Antibody variants against a halobacterial DUF7344 protein

Our target was a DUF7344 domain-containing protein from Halobacteria, or possibly one domain of it. The site was a largely helical surface, with strands and loops alongside, that mixed histidines and small nonpolar side chains with charged ones.

Here is the target: MANEYRRAILDALDNAPEKTLGYDVLVERVADRVRNEDANRESAEHRQRVRVALHHTHLPKLDEARILEYEAETGHVQFVGGELEQKILTLVEPYDVDE

The binder was an antibody Fv, which started as: VH: QVQLQQSGPRLVRPSQTLSLTCAISGDSVNKRYSDWSWIRQSPSRGLEWLGRTIYFPPFFNEYAVSVKSRITVNPDTSRNQFTLQLNSVTPEDTALYYCARFVVSRSSAGLAYWGQGTLVTVSS VL: QSALTQPASVSGSPGQSITISCTGTSSDVDELDLLTWYQQHPDKAPKVLLYYASRLASGVSSRFSGSKSGNTASLTISGLQAEDQADYHCSSIIDDSHYVFGGGTKLTVL

Here is the predicted structure of the unmutated complex.
């Protein structure tokens, strides 16, 4: 579950122009990909829980690992990797192998 | 720079509501992405995070499972403060209560700014 | 049970090194990447010592250091001094946003 958020973040940034997204756009994309764990939870509340998880856990972990820069006070998120970091992300994420 | 000043009663009777206030100076309770928590400390349970209000916008509240049914944290932008209400208290709620601000930055992370603490006794 | 376990007390003599452990008991704290150490003197609020398991907070002596291995983080105080006598708390995040604290460790300087 925790890796699901980080995979969604990295996918969103990888597909973004100049590998940069504003925090609010990133939240929308992650919320669309991550399961709502409470069947009674409304979409707006799900988005707020995603926002909190990104702020306290997943963006800090990726920032600490030097994969992105997260400016908490401004909400700016920027991918700081290149093609080499894309290869590293492949190595650290689970593969979906049908073989 | 950022300072948190607590106020509220020190004695509360069982079954009543514990109410505490944390007044903020040096910054705004509704600064974008600001994160404001209540924590308590007792000899039997140590430090225990109770809940937060965080301003994205809007304000979003979260509460620890152990108190979720009894707790409310309310921001007040007009007075630049946030409050704790804990309903239906018992003697087990006797503790030293702190408000605090959580910070995430490139040079620090954690509960970096704390109020002075308020010892609340729940007793008949 | 607590998601983080600390020894209740440790002791050491001036000039020695001591280590305080903090062990995660669930998958949410197994990595401890965002673990924070707090120091708390009597009648004072906690203050951040280390964050992200091993990074020194501003103004904190380099005698304090942190490491992690597996699901255990360690706080090491080298060159132990009388003013290091305090309570030490580890903290991490569970459920992606909730704080949890260890039970705390009382350090006595002999």

Residues are numbered sequentially along each chain, not by an antibody scheme. Every structure and every outcome came from computer prediction, and nothing was measured. In each round, a variant was compared with the best design up to that point, which I'll call the baseline.

Round 1. We began with heavy-chain R52H, in CDR-H2, where the arginine lay against target H56 and hydrogen-bonded to it. Computed against the baseline, the change was flat for binding, and it was not kept. Histidine still rested on H56 but made no hydrogen bond, which suggested that this bond was dispensable.

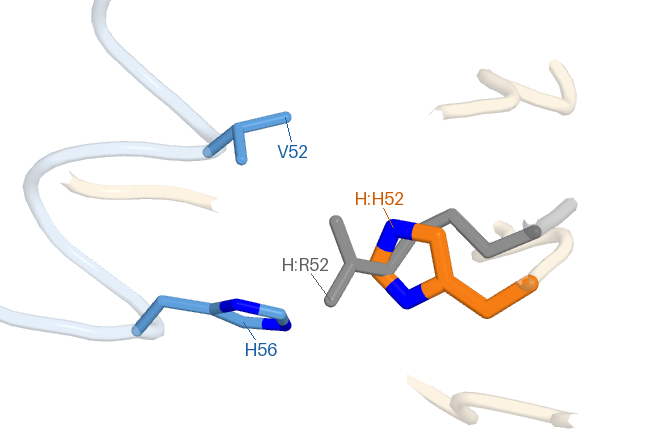
Heavy-chain R52H beside target V52 and H56, with the old side chain in gray, the new one in orange and target residues in blue. Throughout, dashed lines are the polar contacts of just the one model drawn; some don't hold up in repeat predictions, and the text doesn't count them.

Round 2. Light-chain D33Y replaced a CDR-L1 aspartate that only grazed target K61. Carrying it, the antibody was predicted to bind like the baseline, which stayed in place. The tyrosine merely brushed target E64, so both side chains were probably too peripheral to matter much.

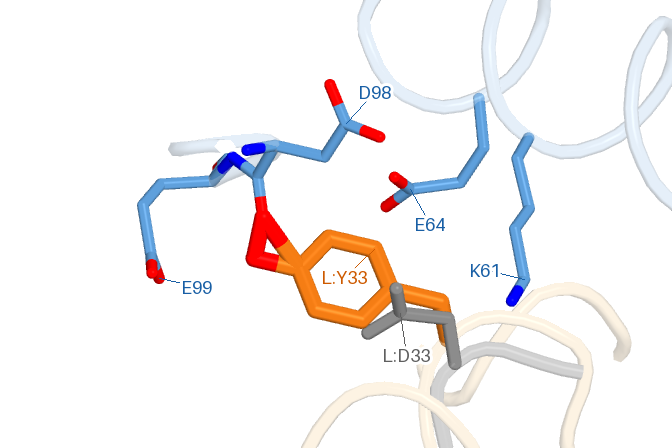
Light-chain D33Y near target K61 and E64.

Round 3. Heavy-chain Y33F removed the hydroxyl from a CDR-H1 ring that sat against target Y23, A72, E73 and G75. Of the two designs, the better predicted binder was the variant, and it became the baseline. Phenylalanine traded E73 for target H55, while heavy-chain F56 also reached H55 and light-chain Y99 hydrogen-bonded to target H56. This patch of rings and small residues seemed to prefer a side chain without a polar tip.

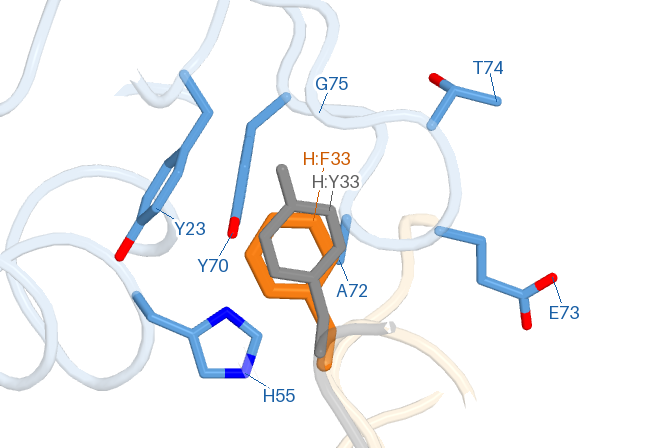
Heavy-chain Y33F among target Y23, H55, A72, E73 and G75.

Round 4. Heavy-chain F33I and F56I came together. The first ring had touched target Y23, H55, A72 and G75, and the second, in CDR-H2, target Y23, R51, V52 and H55. The pair yielded a binder expected to grip less firmly than the baseline, and was dropped. I33 retained only Y23 and H55, and I56 only R51, now with a backbone hydrogen bond. The smaller, branched side chains probably covered too little surface, although we could not separate their effects.

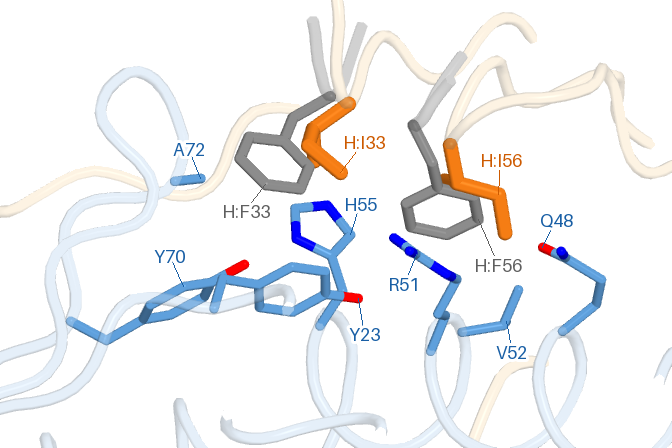
Heavy-chain F33I and F56I with target Y23, R51, V52, H55 and A72.

Round 5. Next came light-chain V29D and S97T. The valine had no lasting contact with the target, and the serine, in CDR-L3, leaned on target V52. Once both were introduced, the modelled interaction persisted at about the same strength, and neither was retained. D29 stayed out of contact and T97 added target A53. Salt bridges appeared elsewhere as some packing was lost, perhaps an even trade.

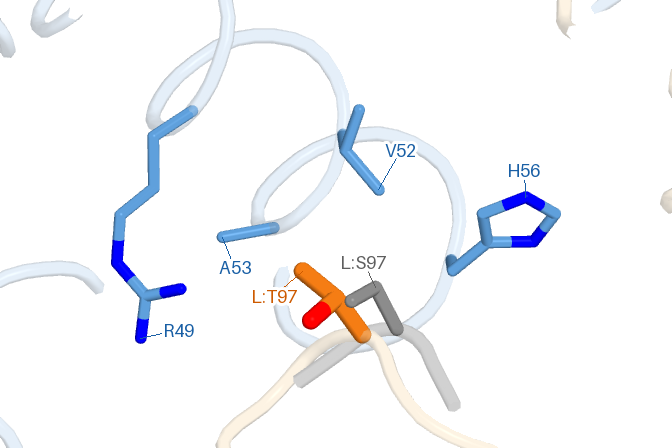
Light-chain S97T beside target V52 and A53.

Round 6. Light-chain D96I changed a CDR-L3 aspartate that touched target A53 and H58, with a hydrogen bond to H58 and a backbone one to target T57. When this went into the binder, predicted affinity fell, so the aspartate stayed. Isoleucine kept A53 and the backbone bond and reached target V52, but lost H58. Heavy-chain D35 and F102 also let go of target H56, so the cost may have extended beyond the changed residue.

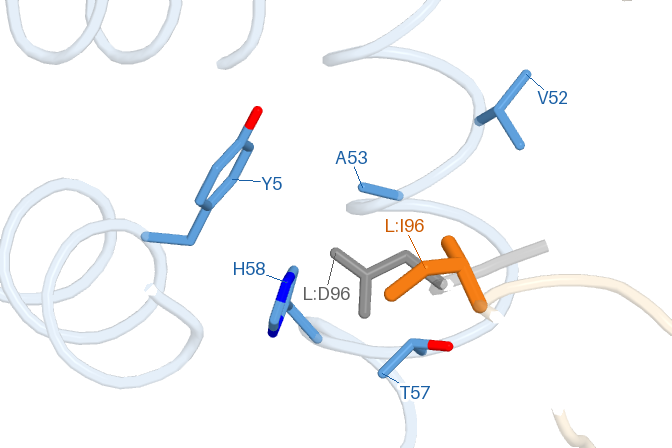
Light-chain D96I with target V52, A53, T57 and H58.

Round 7. Light-chain L34H altered a CDR-L1 leucine nestled against target T57, P60 and K61. Set against the baseline, it was computed to be negative for binding and was discarded. Histidine held only P60, and heavy-chain F102 came away from target H56. New salt bridges to K61 from light-chain E31 and D33 apparently could not make up for the leucine's nonpolar fit.

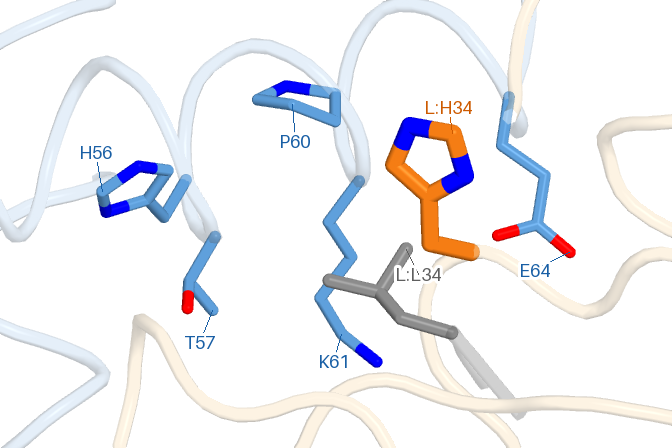
Light-chain L34H beside target T57, P60 and K61.

Round 8. Heavy-chain F33M was paired with its neighbour, S34A. The phenylalanine had lain against target Y23, H55, A72 and G75, whereas the serine had no consistent partner on the target. With both changes, the antibody was predicted to bind better, and this became our baseline. Methionine kept Y23, H55 and A72, and the alanine remained out of contact. Further off, heavy-chain R106 gained a backbone hydrogen bond to target E71, and light-chain R55 a salt bridge to target D63. A flexible nonpolar side chain may have fitted more easily, or alanine may have settled the loop, but neither was tested alone.

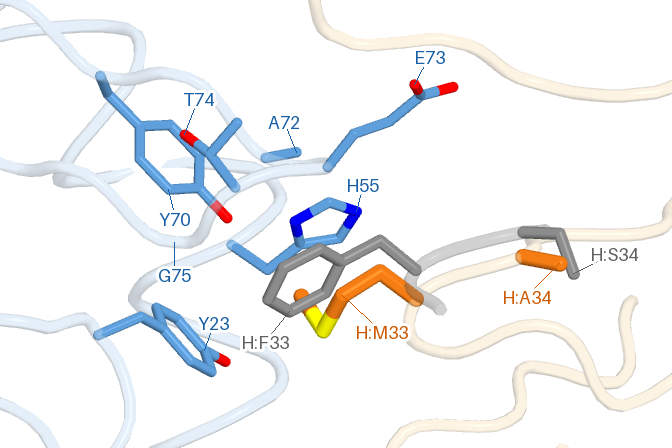
Heavy-chain F33M and S34A with target Y23, H55, A72 and G75.

Round 9. Light-chain R55K swapped one positive residue for another in CDR-L2. The arginine had formed a salt bridge with target D63 and hydrogen-bonded to the backbone of D63 and E64, while sitting near the like charge of target R66. Between baseline and variant, neither emerged as the better predicted binder, so arginine remained. Lysine made no stable contact at all; perhaps losing attraction and repulsion together roughly balanced out.

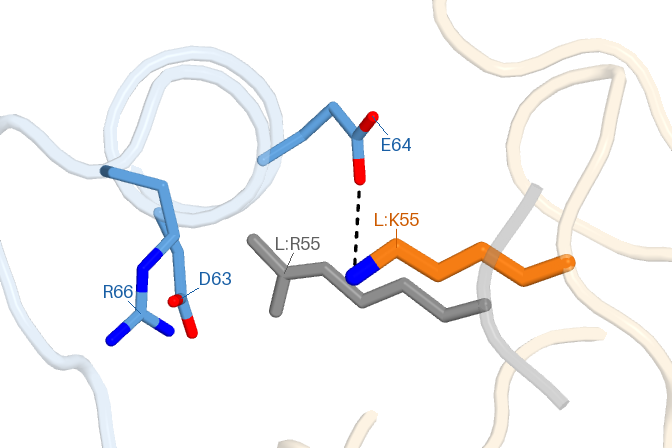
Light-chain R55K near target D63, E64 and R66.

Round 10. Heavy-chain P58L replaced a CDR-H2 proline that just skimmed target Q48. It gave a binder modelled to hold on about as firmly as the baseline, and was not carried forward. Leucine likewise only skimmed Q48, as you might expect at the rim of an interface, where extra bulk has little to bury itself against.

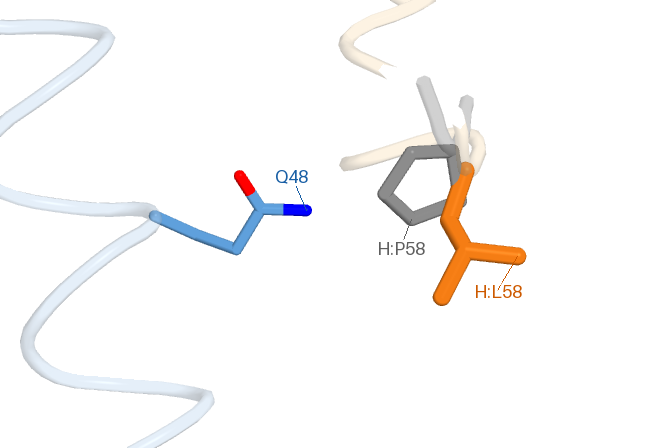
Heavy-chain P58L beside target Q48.

Round 11. Heavy-chain F56D put an acid in place of the ring that, in this baseline, rested on target R51 and V52. Once it was introduced, the computed interaction weakened, and phenylalanine stayed. The aspartate formed a salt bridge with R51, but lost V52 and sat close to the negative charge of target D24. Together with round 4, this suggested that broad nonpolar coverage was worth more here than a polar link to R51.

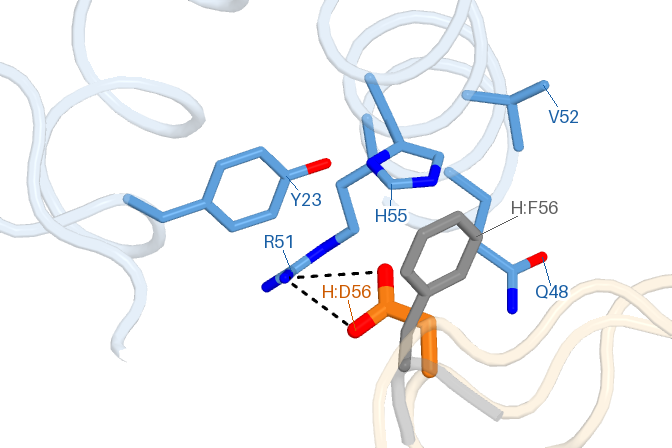
Heavy-chain F56D with target Y23, R51, V52 and H55.

Round 12. Light-chain L34F took us back to the leucine on target T57, P60 and K61. With phenylalanine there, expected affinity dropped below the baseline's, and the change was set aside. The ring kept T57 and K61 but lost P60, and the binder shifted, with heavy-chain V104 moving from target Y70 and A72 onto P60. Since histidine had also fared worse, this spot probably suited leucine's shape better than a flat ring.

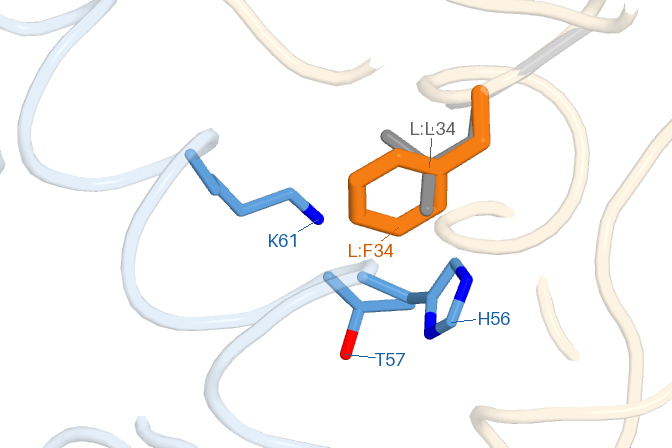
Light-chain L34F with target H56, T57 and K61, the old binder superimposed on the new pose.

Round 13. Light-chain D96L revisited the aspartate that touched target A53 and hydrogen-bonded to target T57 and H58. The computed comparison was neutral for binding, and the baseline stood. Leucine lost the H58 bond but kept the backbone bond to T57 and lay against A53 and T57. So the charge appeared nonessential. Unlike isoleucine, leucine spared the contacts around target H56, perhaps because it branches further from the backbone, though the two were tried on different baselines.

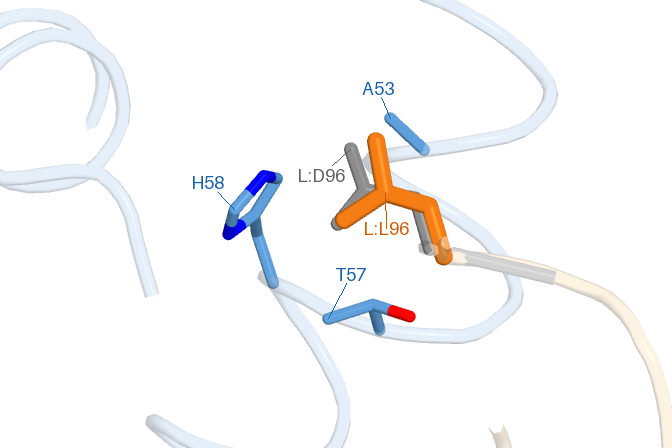
Light-chain D96L with target A53, T57 and H58.

Round 14. Light-chain D30S changed a CDR-L1 aspartate that had a backbone hydrogen bond with target K61. Bearing serine, the antibody was expected to bind much as the baseline did, and the change was not adopted. The same bond survived, presumably because it depended little on the side chain.

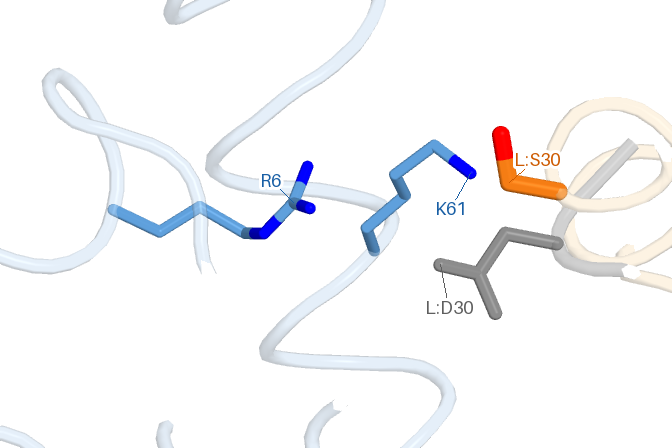
Light-chain D30S near target R6 and K61.

Round 15. Heavy-chain I54V trimmed a CDR-H2 isoleucine in glancing contact with target H55 and H56. Of the two designs, the prediction favored neither, leaving the baseline as it was. Valine no longer reached the target reliably, but there had apparently been little to lose.

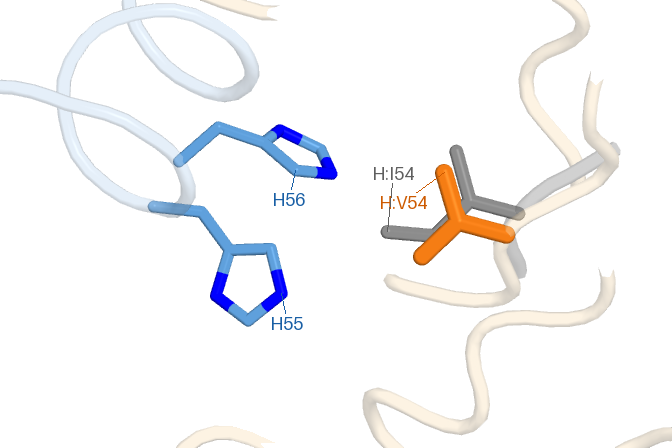
Heavy-chain I54V beside target H55 and H56.

Round 16. Heavy-chain R52K returned to the arginine lying against target H56. The resulting binder had a predicted grip about as firm as the baseline's, so we stayed with arginine. Lysine both touched H56 and hydrogen-bonded to it, while heavy-chain D35 lost its own bond there. As in round 1, keeping some contact with H56 seemed to be enough.

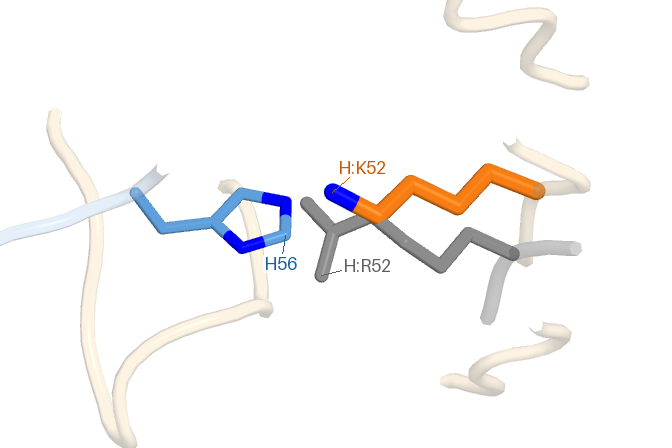
Heavy-chain R52K beside target H56.

Round 17. Heavy-chain A109Y placed a large ring in CDR-H3, where alanine had made no sustained contact with the target. Once it was in, the modelled interaction strengthened, and the variant became the baseline. Tyrosine pressed against target H56 and P60 and hydrogen-bonded to the H56 backbone. It likely filled unused space with its ring while finding a partner for its hydroxyl, outweighing losses such as the salt bridge from heavy-chain R32 to target D24.

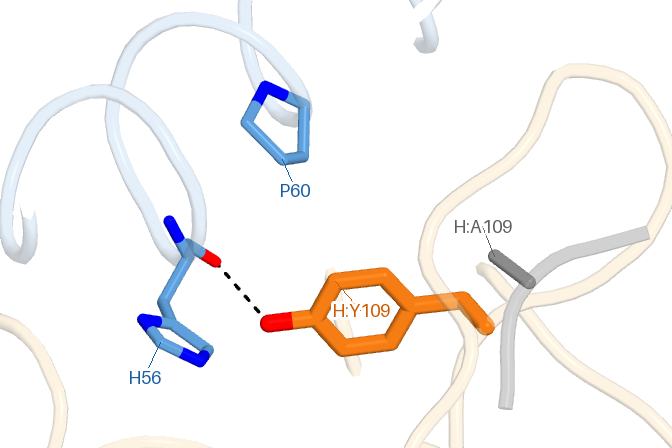
Heavy-chain A109Y with target H56 and P60.

Round 18. Heavy-chain V104A was combined with light-chain Y52I. The valine, in CDR-H3, had touched target H55 and Y70, and the tyrosine, in CDR-L2, target P60 and E64. When both went into the binder, predicted affinity fell, and the baseline was retained. Alanine scarcely reached target H55 and A72, isoleucine kept only E64, and heavy-chain Y109 no longer lay against target H56. Thinner packing was the likely cause, but we could not assign it to either change alone.

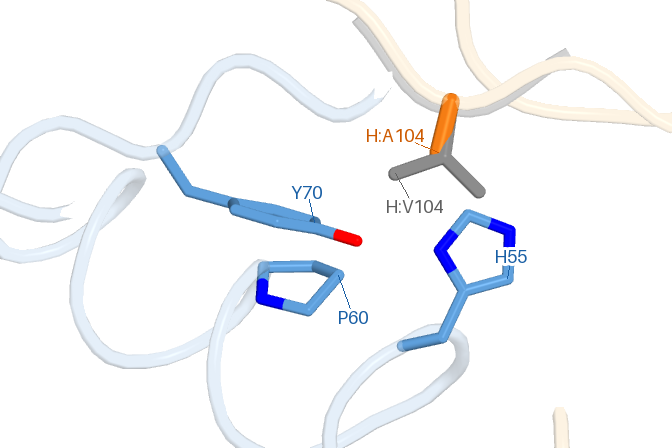
Heavy-chain V104A with target H55, P60 and Y70.

The best design overall was the one from round 17. It differed from the start by heavy-chain Y33M, S34A and A109Y, was predicted to bind far better, and had a confidently modelled interface.

Here is its sequence: VH: QVQLQQSGPRLVRPSQTLSLTCAISGDSVNKRMADWSWIRQSPSRGLEWLGRTIYFPPFFNEYAVSVKSRITVNPDTSRNQFTLQLNSVTPEDTALYYCARFVVSRSSYGLAYWGQGTLVTVSS VL: QSALTQPASVSGSPGQSITISCTGTSSDVDELDLLTWYQQHPDKAPKVLLYYASRLASGVSSRFSGSKSGNTASLTISGLQAEDQADYHCSSIIDDSHYVFGGGTKLTVL

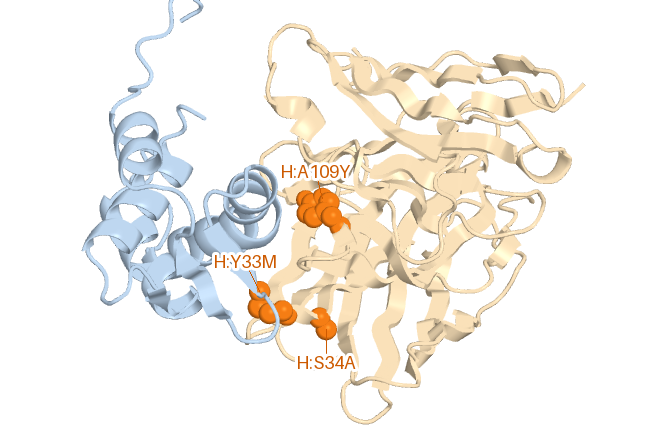
The whole final complex, with the target in pale blue, the binder in pale orange and the side chains that differ from the start as orange spheres.

So what did this target want from a binder? The predictions favored close packing along target H55 to K61, centred on H56 and P60. Heavy-chain Y109 was the clearest example, an aromatic side chain that could also hydrogen-bond to the target's backbone. Beside it, they favored leucine at light-chain 34. Toward target Y23, R51 and V52, they favored phenylalanine at heavy-chain 56 and a sizeable nonpolar residue at heavy-chain 33, the best tried being methionine with alanine next door. Heavy-chain V104 and light-chain Y52 looked worth preserving, though they were only tested together.

Heavy-chain D35 and F102 also met target H56, and heavy-chain K31 and R106 paired with the target's acidic residues, but none of these was varied. Heavy-chain 52 accepted other side chains that still reached H56, light-chain 96 accepted aspartate or leucine, and changes at the rim made little predicted difference. What the predictions argued against was a ring at light-chain 34, an acid at heavy-chain 56, isoleucine at light-chain 96, and shrinking the main packing residues in pairs. On this surface, they favored keeping a snug nonpolar fit over trading it for new salt bridges.